The target was the bacterial endoribonuclease YbeY.

Target sequence: MKIVMNFAQNVGGKPDLESIVSKVKDVASSMAPRDGVIELNLVGKRRMTYLNKEYKGRRGAAEILTFDYSESDDDLDYQRDGQTLGEIYIYYGKIARSADRLGISRKAYLLRIIVHGLCHLQGYGHGDEIQARKMEEVEKRLLSPILKKEEMAVLFG

Starting binder: MEDPEEWKLISMREGYEIFKKRIEEGLKKGLSKEELERELEELASKFQRSEKIKKIAKAVLRKFLQ

Co-folded model of the target and the binder:
């Protein structure tokens, strides 16, 4: 599985891109191998607000949206290019504000949100308590090698 | 939506919808397959990840003309 990161011109702040890319590569190497690409797109408020409304029916800018292209019915085959497993959209400005409220580094919270999206595209969910616990266990396993113990305690408690 | 820099990074789903509408409009105007191909390629070149977006445009056109 390959992760490609893309950035809109205005993402609502200035993330530490080199460190984030390095950490995301470490996470990808520890996940189960899959043939394909996941596009990880950092965007601004207006872009996320549009996506959230048009494709999820919600108001405002979410922190994250995911599009899963690995499973589609025959009517949607044209959306697959044969290589892309999914797309993850992240509004960094909201991530930065949430991190500040939690008292955790913006990098740590951004990495947690990225891993959350990656787990969704791997088929994990949190529709019930059993699924939510399983997903959290995977998130902890993927994040513990790349976050500090203090950061893990803030995120997972 | 007049902020081209912010809107250059589109989703594959958005690309599909954009190209579907352009193809439908072009067919109503009587554009040839070759004219449609040129229009879609030019439109796709305006976006980030333009090579991926061009592949989407070709796939949509192919499905529409089958």
């Amino acid at each position: 599985m390959k992760i490609v990161m893309n950035f809109a011109q205005n993402v609502g702040g200035k993330p530490d891109l080199e460190s984030i890319v390095s950490k995301v590569k470490d996470v990808a190497s520890s996940m189960a191998p899959r043939d394909g690409v996941i596009e990880l797109n950092l965007v601004g408020k207006r872009r996320m607000t549009y996506l959230n409304k048009e494709y999820k029916g919600r108001r405002g800018a979410a922190e994250i949206l995911t599009f899963d292209y690995s499973e589609s019915d025959d009517d949607l085959d044209y959306q697959r290019d044969g290589q892309t497993l999914g797309e993850i959209y992240i509004y960094y400005g909201k991530i930065a504000r949430s991190a500040d409220r939690l008292g955790i580094s913006r990098k740590a919270y951004l990495l947690r949100i990225i891993v959350h999206g990656l787990c969704h595209l791997q088929g994990y969910g949190h529709g019930d308590e059993i699924q939510a616990r399983k997903m959290e266990e995977v998130e902890k396993r993927l994040l513990s090698p790349i976050l500090k113990k203090e950061e893990m305690a803030v995120l997972f408690g | 939506m007049e902020d081209p820099e912010e809107w250059k990074l589109i989703s594959m789903r958005e690309g599909y919808e954009i190209f579907k509408k352009r193809i439908e409009e072009g067919l109503k105007k009587g554009l040839s397959k070759e004219e449609l191909e040129r229009e879609l390629e030019e439109l796709a070149s305006k976006f980030q990840r333009s090579e991926k977006i061009k592949k989407i445009a070709k796939a949509v056109l192919r499905k529409f003309l089958q």

All structures and binding effects here were predicted rather than measured, so experiments might disagree.

## Design 1: L9M, R13Q, E14G, Q48L

Binder L9 lay against target N6, A8 and N41, its backbone hydrogen-bonded to target R47. Binder R13 and E14 both rested on target Y55, and E14 formed a salt bridge with target R47. Binder Q48 grazed target F7 and A8.

The four substitutions were predicted to weaken binding, so the starting binder remained the current lead. No reliable pose emerged. Glycine removes the bridging charge and tends to destabilize helices, but its share of the loss was unclear.

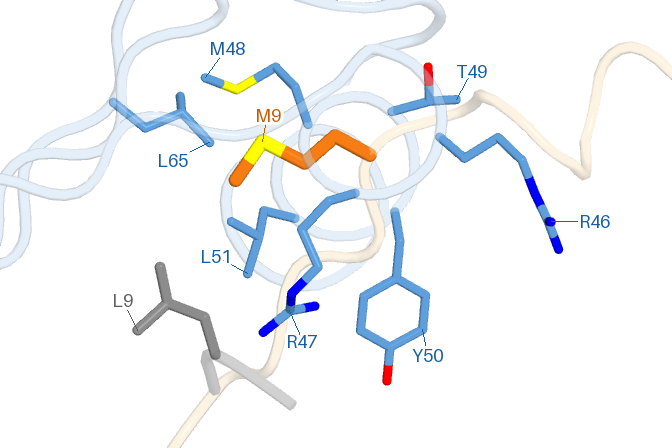
L9M overlaid on the earlier pose near target R47, Y50 and L51, with the old side chain gray, the new one orange and target residues blue. Dashes in these pictures mark polar contacts in a single prediction; the description keeps to bonds found in a majority of the models.

## Design 2: E2P, M12L

Binder E2 had no steady partner. Binder M12, in the first helix, touched target Y69, D81, T84 and E87.

This pair was superior by the score and became the current lead. The new proline lay on target Y50, while the leucine kept target Y69, T84 and a backbone hydrogen bond to target E87. Proline often packs well against aromatic rings, which may have helped, though neither substitution was tested alone.

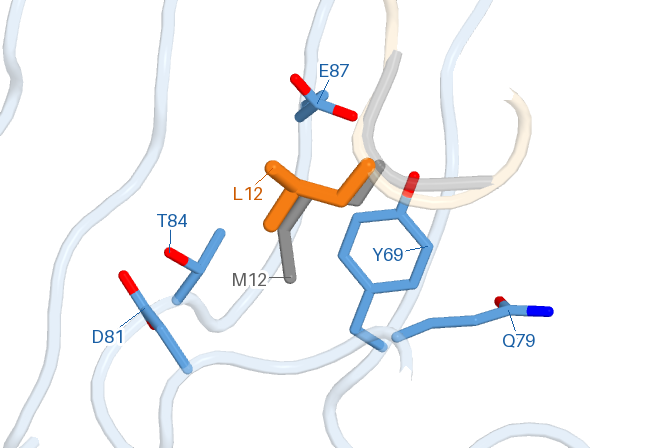
M12L beside target Y69, D81, T84 and E87.

## Design 3: S11L

Binder S11, just before the first helix, sat against target Y89 and hydrogen-bonded to it through the backbone.

Leucine was predicted to weaken binding greatly, and the binder could not be placed with confidence. With the backbone so close to the target's strand, there was probably too little room for a bulky side chain.

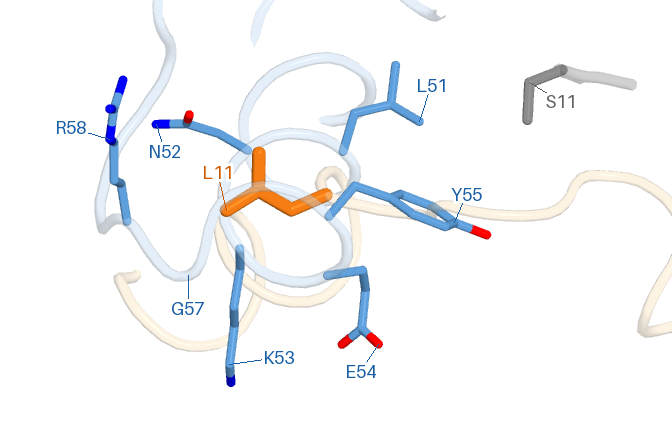
S11L overlaid on the earlier pose near target L51 and Y55.

## Design 4: E14V, A59L

Binder E14 paired with target R47 and touched target Y55, while binder A59, in the third helix, brushed target Y78.

By the score, the result was far inferior, and its pose was uncertain. Valine cannot form the salt bridge, a plausible cause, although the larger leucine may also have contributed.

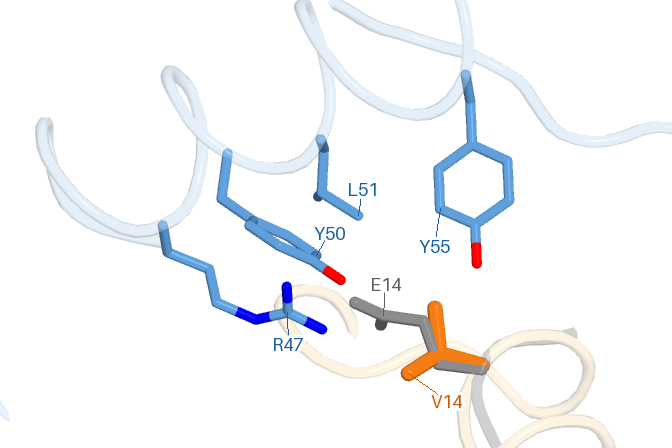
E14V overlaid on the earlier pose near target R47 and Y55.

## Design 5: W7F

W7, in the binder's N-terminal loop, leaned on target R47 and Y50.

Phenylalanine was predicted to strengthen binding and joined the current lead. It kept both contacts and added target R46. Elsewhere, binder P4 reached target Y50, and binder R49 lost its packing against target E39. The smaller ring may have fitted this target helix more closely.

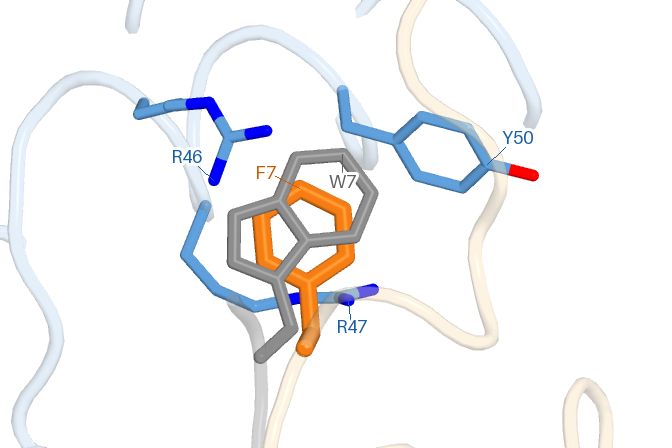
W7F beside target R46, R47 and Y50.

## Design 6: P4I, E14V

Binder P4 now rested on target Y50, and binder E14 still engaged target R47 and Y55.

Predicted binding weakened sharply, with no dependable pose. A second large loss involving E14V suggested that the salt bridge mattered, though removing a loop-stiffening proline could also have hurt.

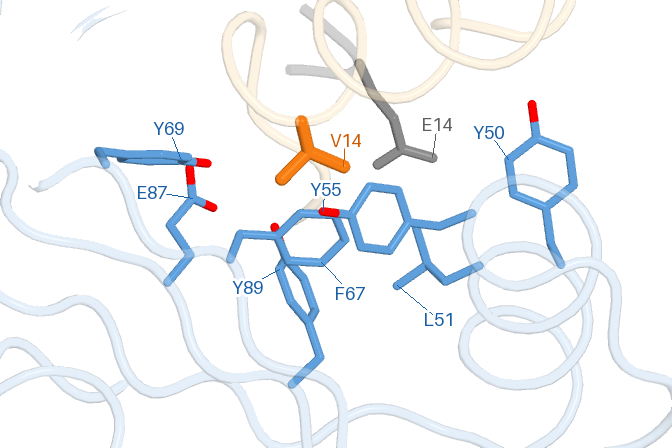
E14V with target Y50, L51 and Y55.

## Design 7: M1L, P4L, S11L, V60Y

Binder M1, P4 and S11 touched target K53, Y50 and Y89, respectively, and binder V60 skimmed target Y78.

The combination scored as far inferior to the current lead and gave no trustworthy complex. S11L had done similar damage alone, so little could be learned about the other three.

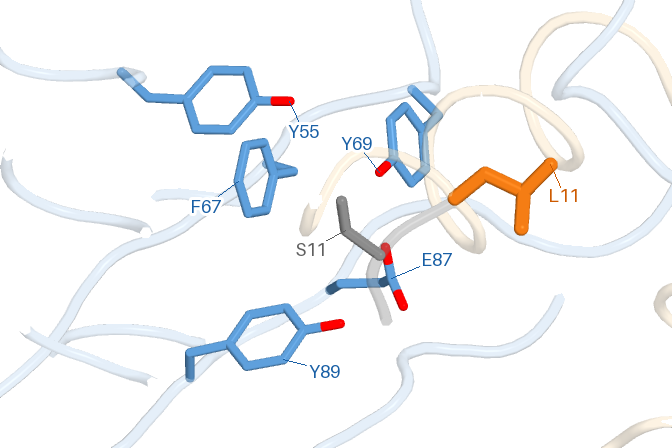
S11L overlaid on the earlier pose near target F67, E87 and Y89.

## Design 8: S11Y, I56Q

Binder S11 adjoined target Y89, and binder I56, in the third helix, contacted target Q79.

A large weakening of binding was predicted, and the pose was unresolved. Tyrosine probably crowded the serine's site, although making the isoleucine polar may have added to the cost.

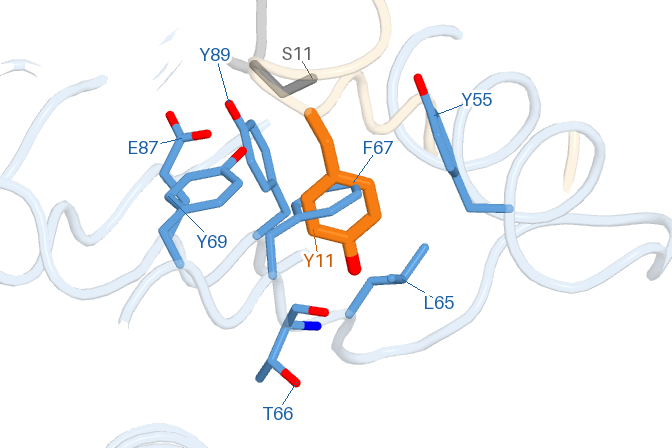
S11Y overlaid on the earlier pose near target F67, Y69 and Y89.

## Design 9: S11T, K63R

Binder S11 and K63 lay against target Y89 and Y78, respectively.

The design was about level by the score, so the current lead stayed. Threonine preserved the backbone bond to target Y89 and also touched target F67, while arginine hydrogen-bonded to the backbone of target D74. Threonine was apparently small enough to fit, but the added contacts brought no clear benefit.

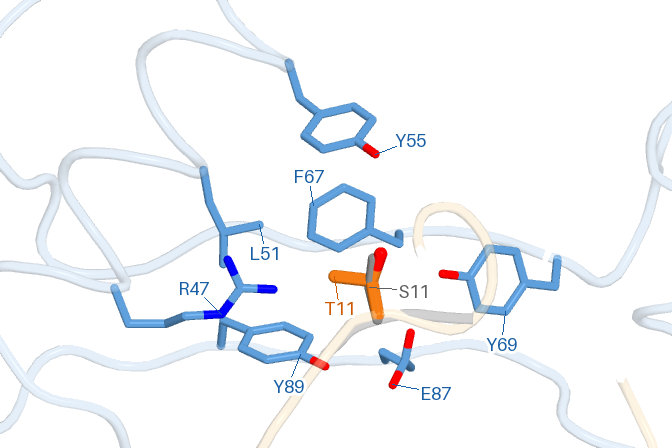
S11T beside target F67 and Y89.

## Design 10: A59M

In the current lead, binder A59 nestled against target Y78.

Methionine was inferior by the score. It touched target D77 as well as Y78, so the contacts did not explain the loss. Perhaps the longer side chain was awkward to accommodate in this version of the binder.

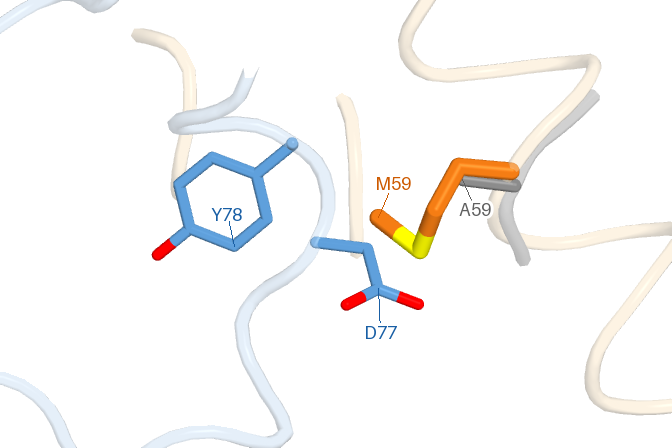
A59M beside target D77 and Y78.

## Design 11: S11T, Y16A, K28A, K63R

Binder S11 touched target Y89, binder Y16 and K63 both met target Y78, and binder K28 had no lasting contact.

Together these were predicted to strengthen binding, and all four were carried forward. Threonine contacted target L51, F67 and Y89, binder A16 still reached target Y78, and arginine formed a salt bridge with target D75. Binder A28 stayed off the interface. Since S11T with K63R had been neutral, one or both alanines seemed to make the difference, perhaps by stabilizing the first helix or giving the target's loop room.

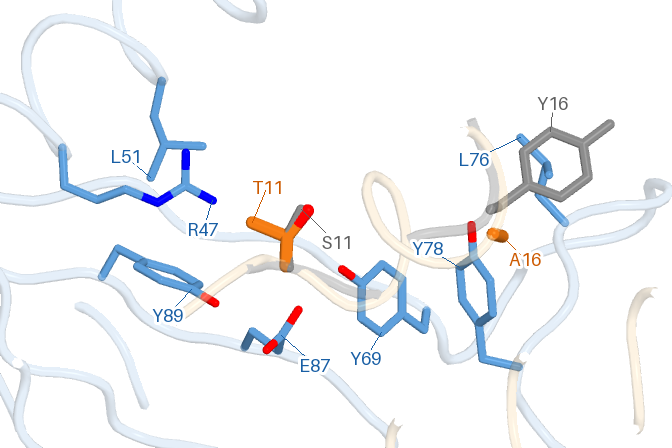
S11T and Y16A with target L51, Y78 and Y89.

## Design 12: L9F

Binder L9 sat on target N6, A8 and N41, with a backbone bond to target R47.

The substitution was predicted to weaken binding. The ring additionally reached target F7, V43 and Y89, but binder I10 and T11 lost their backbone hydrogen bonds to target Y89. The extra bulk likely pried the loop off the strand, costing more than the packing repaid.

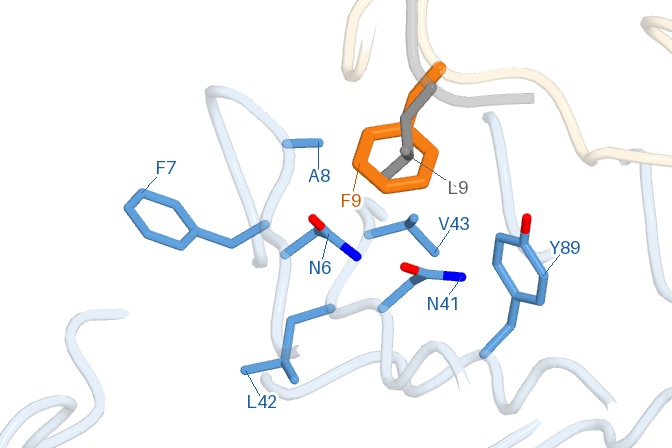
L9F among target N6, F7, N41, V43 and Y89.

## Design 13: L9F, E14D, Q48L, R63Y

Binder L9 covered target N6, A8 and N41. Binder E14 and R63 formed salt bridges with target R47 and D75, and binder Q48 bonded to the backbone of target F7.

This set was far inferior by the score, with no credible pose. Beyond the already unfavorable L9F, it removed two polar interactions and shortened the acid reaching toward target R47, any of which could have deepened the loss.

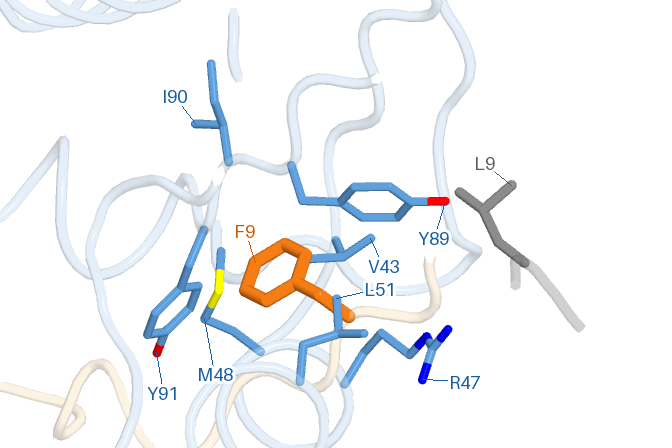
L9F overlaid on the earlier pose near target V43, R47 and Y89.

## Design 14: P2E, L9I, R13V, E14W

Binder P2 touched target Y50, and binder L9 the patch around target N41. Binder R13 contacted target Y55 and Y69, while binder E14 paired with target R47.

Binding was predicted to be much weaker, and no firm placement was found. Losing the salt bridge and the proline contact may both have mattered, but their effects could not be separated.

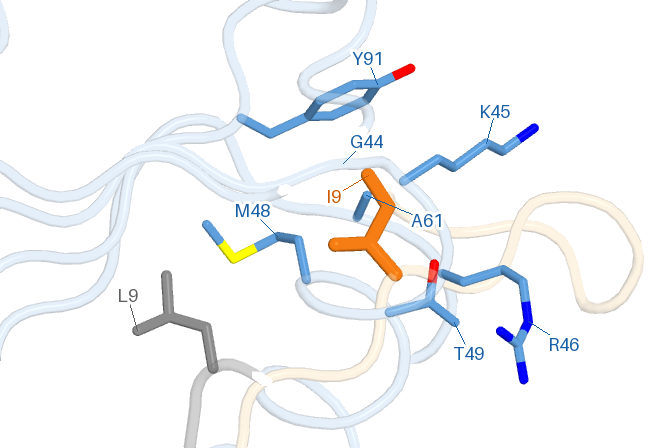
L9I overlaid on the earlier pose near target K45, R46 and M48.

## Design 15: P2G, E14D, E17Y, K52R

Binder P2 met target Y50, binder E14 bridged to target R47, and binder E17 grazed target Y55. Binder K52 made a salt bridge with target E39 and a hydrogen bond to target T84.

The score placed this design far below the current lead. The binder adopted a different pose, with its D14 and Y17 lacking steady contacts and its R52 pairing with target D81. Both charge-preserving swaps lost their original partners, suggesting that reach and shape mattered alongside charge.

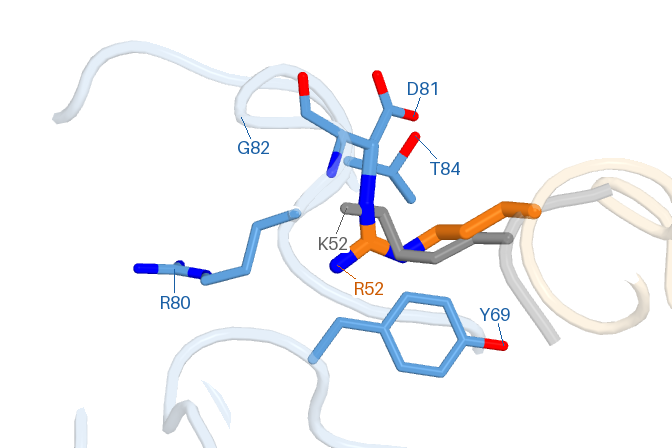
K52R near target Y69, D81 and T84, with the old binder overlaid on the new pose.

## Design 16: K8P, I23V, K58R, A59M

None of these four binder residues steadily touched the target in the current lead, including A59, which had earlier met target Y78.

The design was superior by the score and was kept. Of the new residues, only methionine made contact, against target L76 and D77. Binder L12 gained a backbone bond to target Y69 as binder R13 lost one, and binder R63 lost its salt bridge. A59M had hurt in design 10, so the intervening substitutions may have made room for it. Alternatively, the gain came from its companions, perhaps proline stiffening the binding loop.

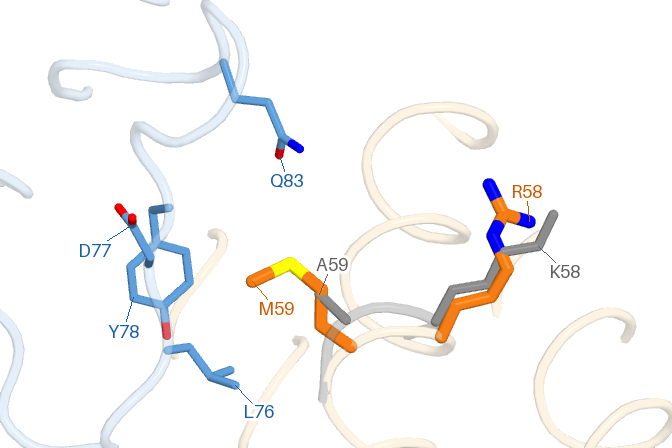
A59M and K58R with target L76, D77 and Y78.

## What the predictions favored

Design 16 was the best overall, far superior to the start by the score. It carried E2P, W7F, K8P, S11T, M12L, Y16A, I23V, K28A, K58R, A59M and K63R.

Final binder: MPDPEEFPLITLREGAEIFKKRVEEGLAKGLSKEELERELEELASKFQRSEKIKKIARMVLRRFLQ

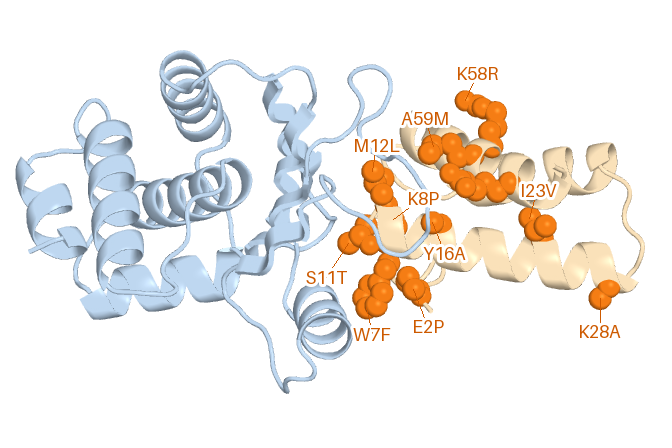
The final complex, with the target pale blue, the binder pale orange and side chains that differ from the start as orange spheres.

The predictions favored a binder whose residues 9 to 12 lay close enough for backbone hydrogen bonds to target R47, Y89 and E87. Moderate side chains suited that stretch: leucine at 9 and 12, and serine or threonine at 11. Phenylalanine was preferred to tryptophan at binder position 7, sharing target Y50 with binder P2.

Every lead kept binder E14 opposite target R47, and binder R49 and K52 near target E39. In the final model, binder I56, M59 and R63 lined the target's D75 to Y78 loop, though methionine's value depended on context.

The predictions argued against extra bulk at binder positions 9 and 11, even where it added packing. They also argued against replacing binder E14: every design that did so fared worse, although it was never changed alone.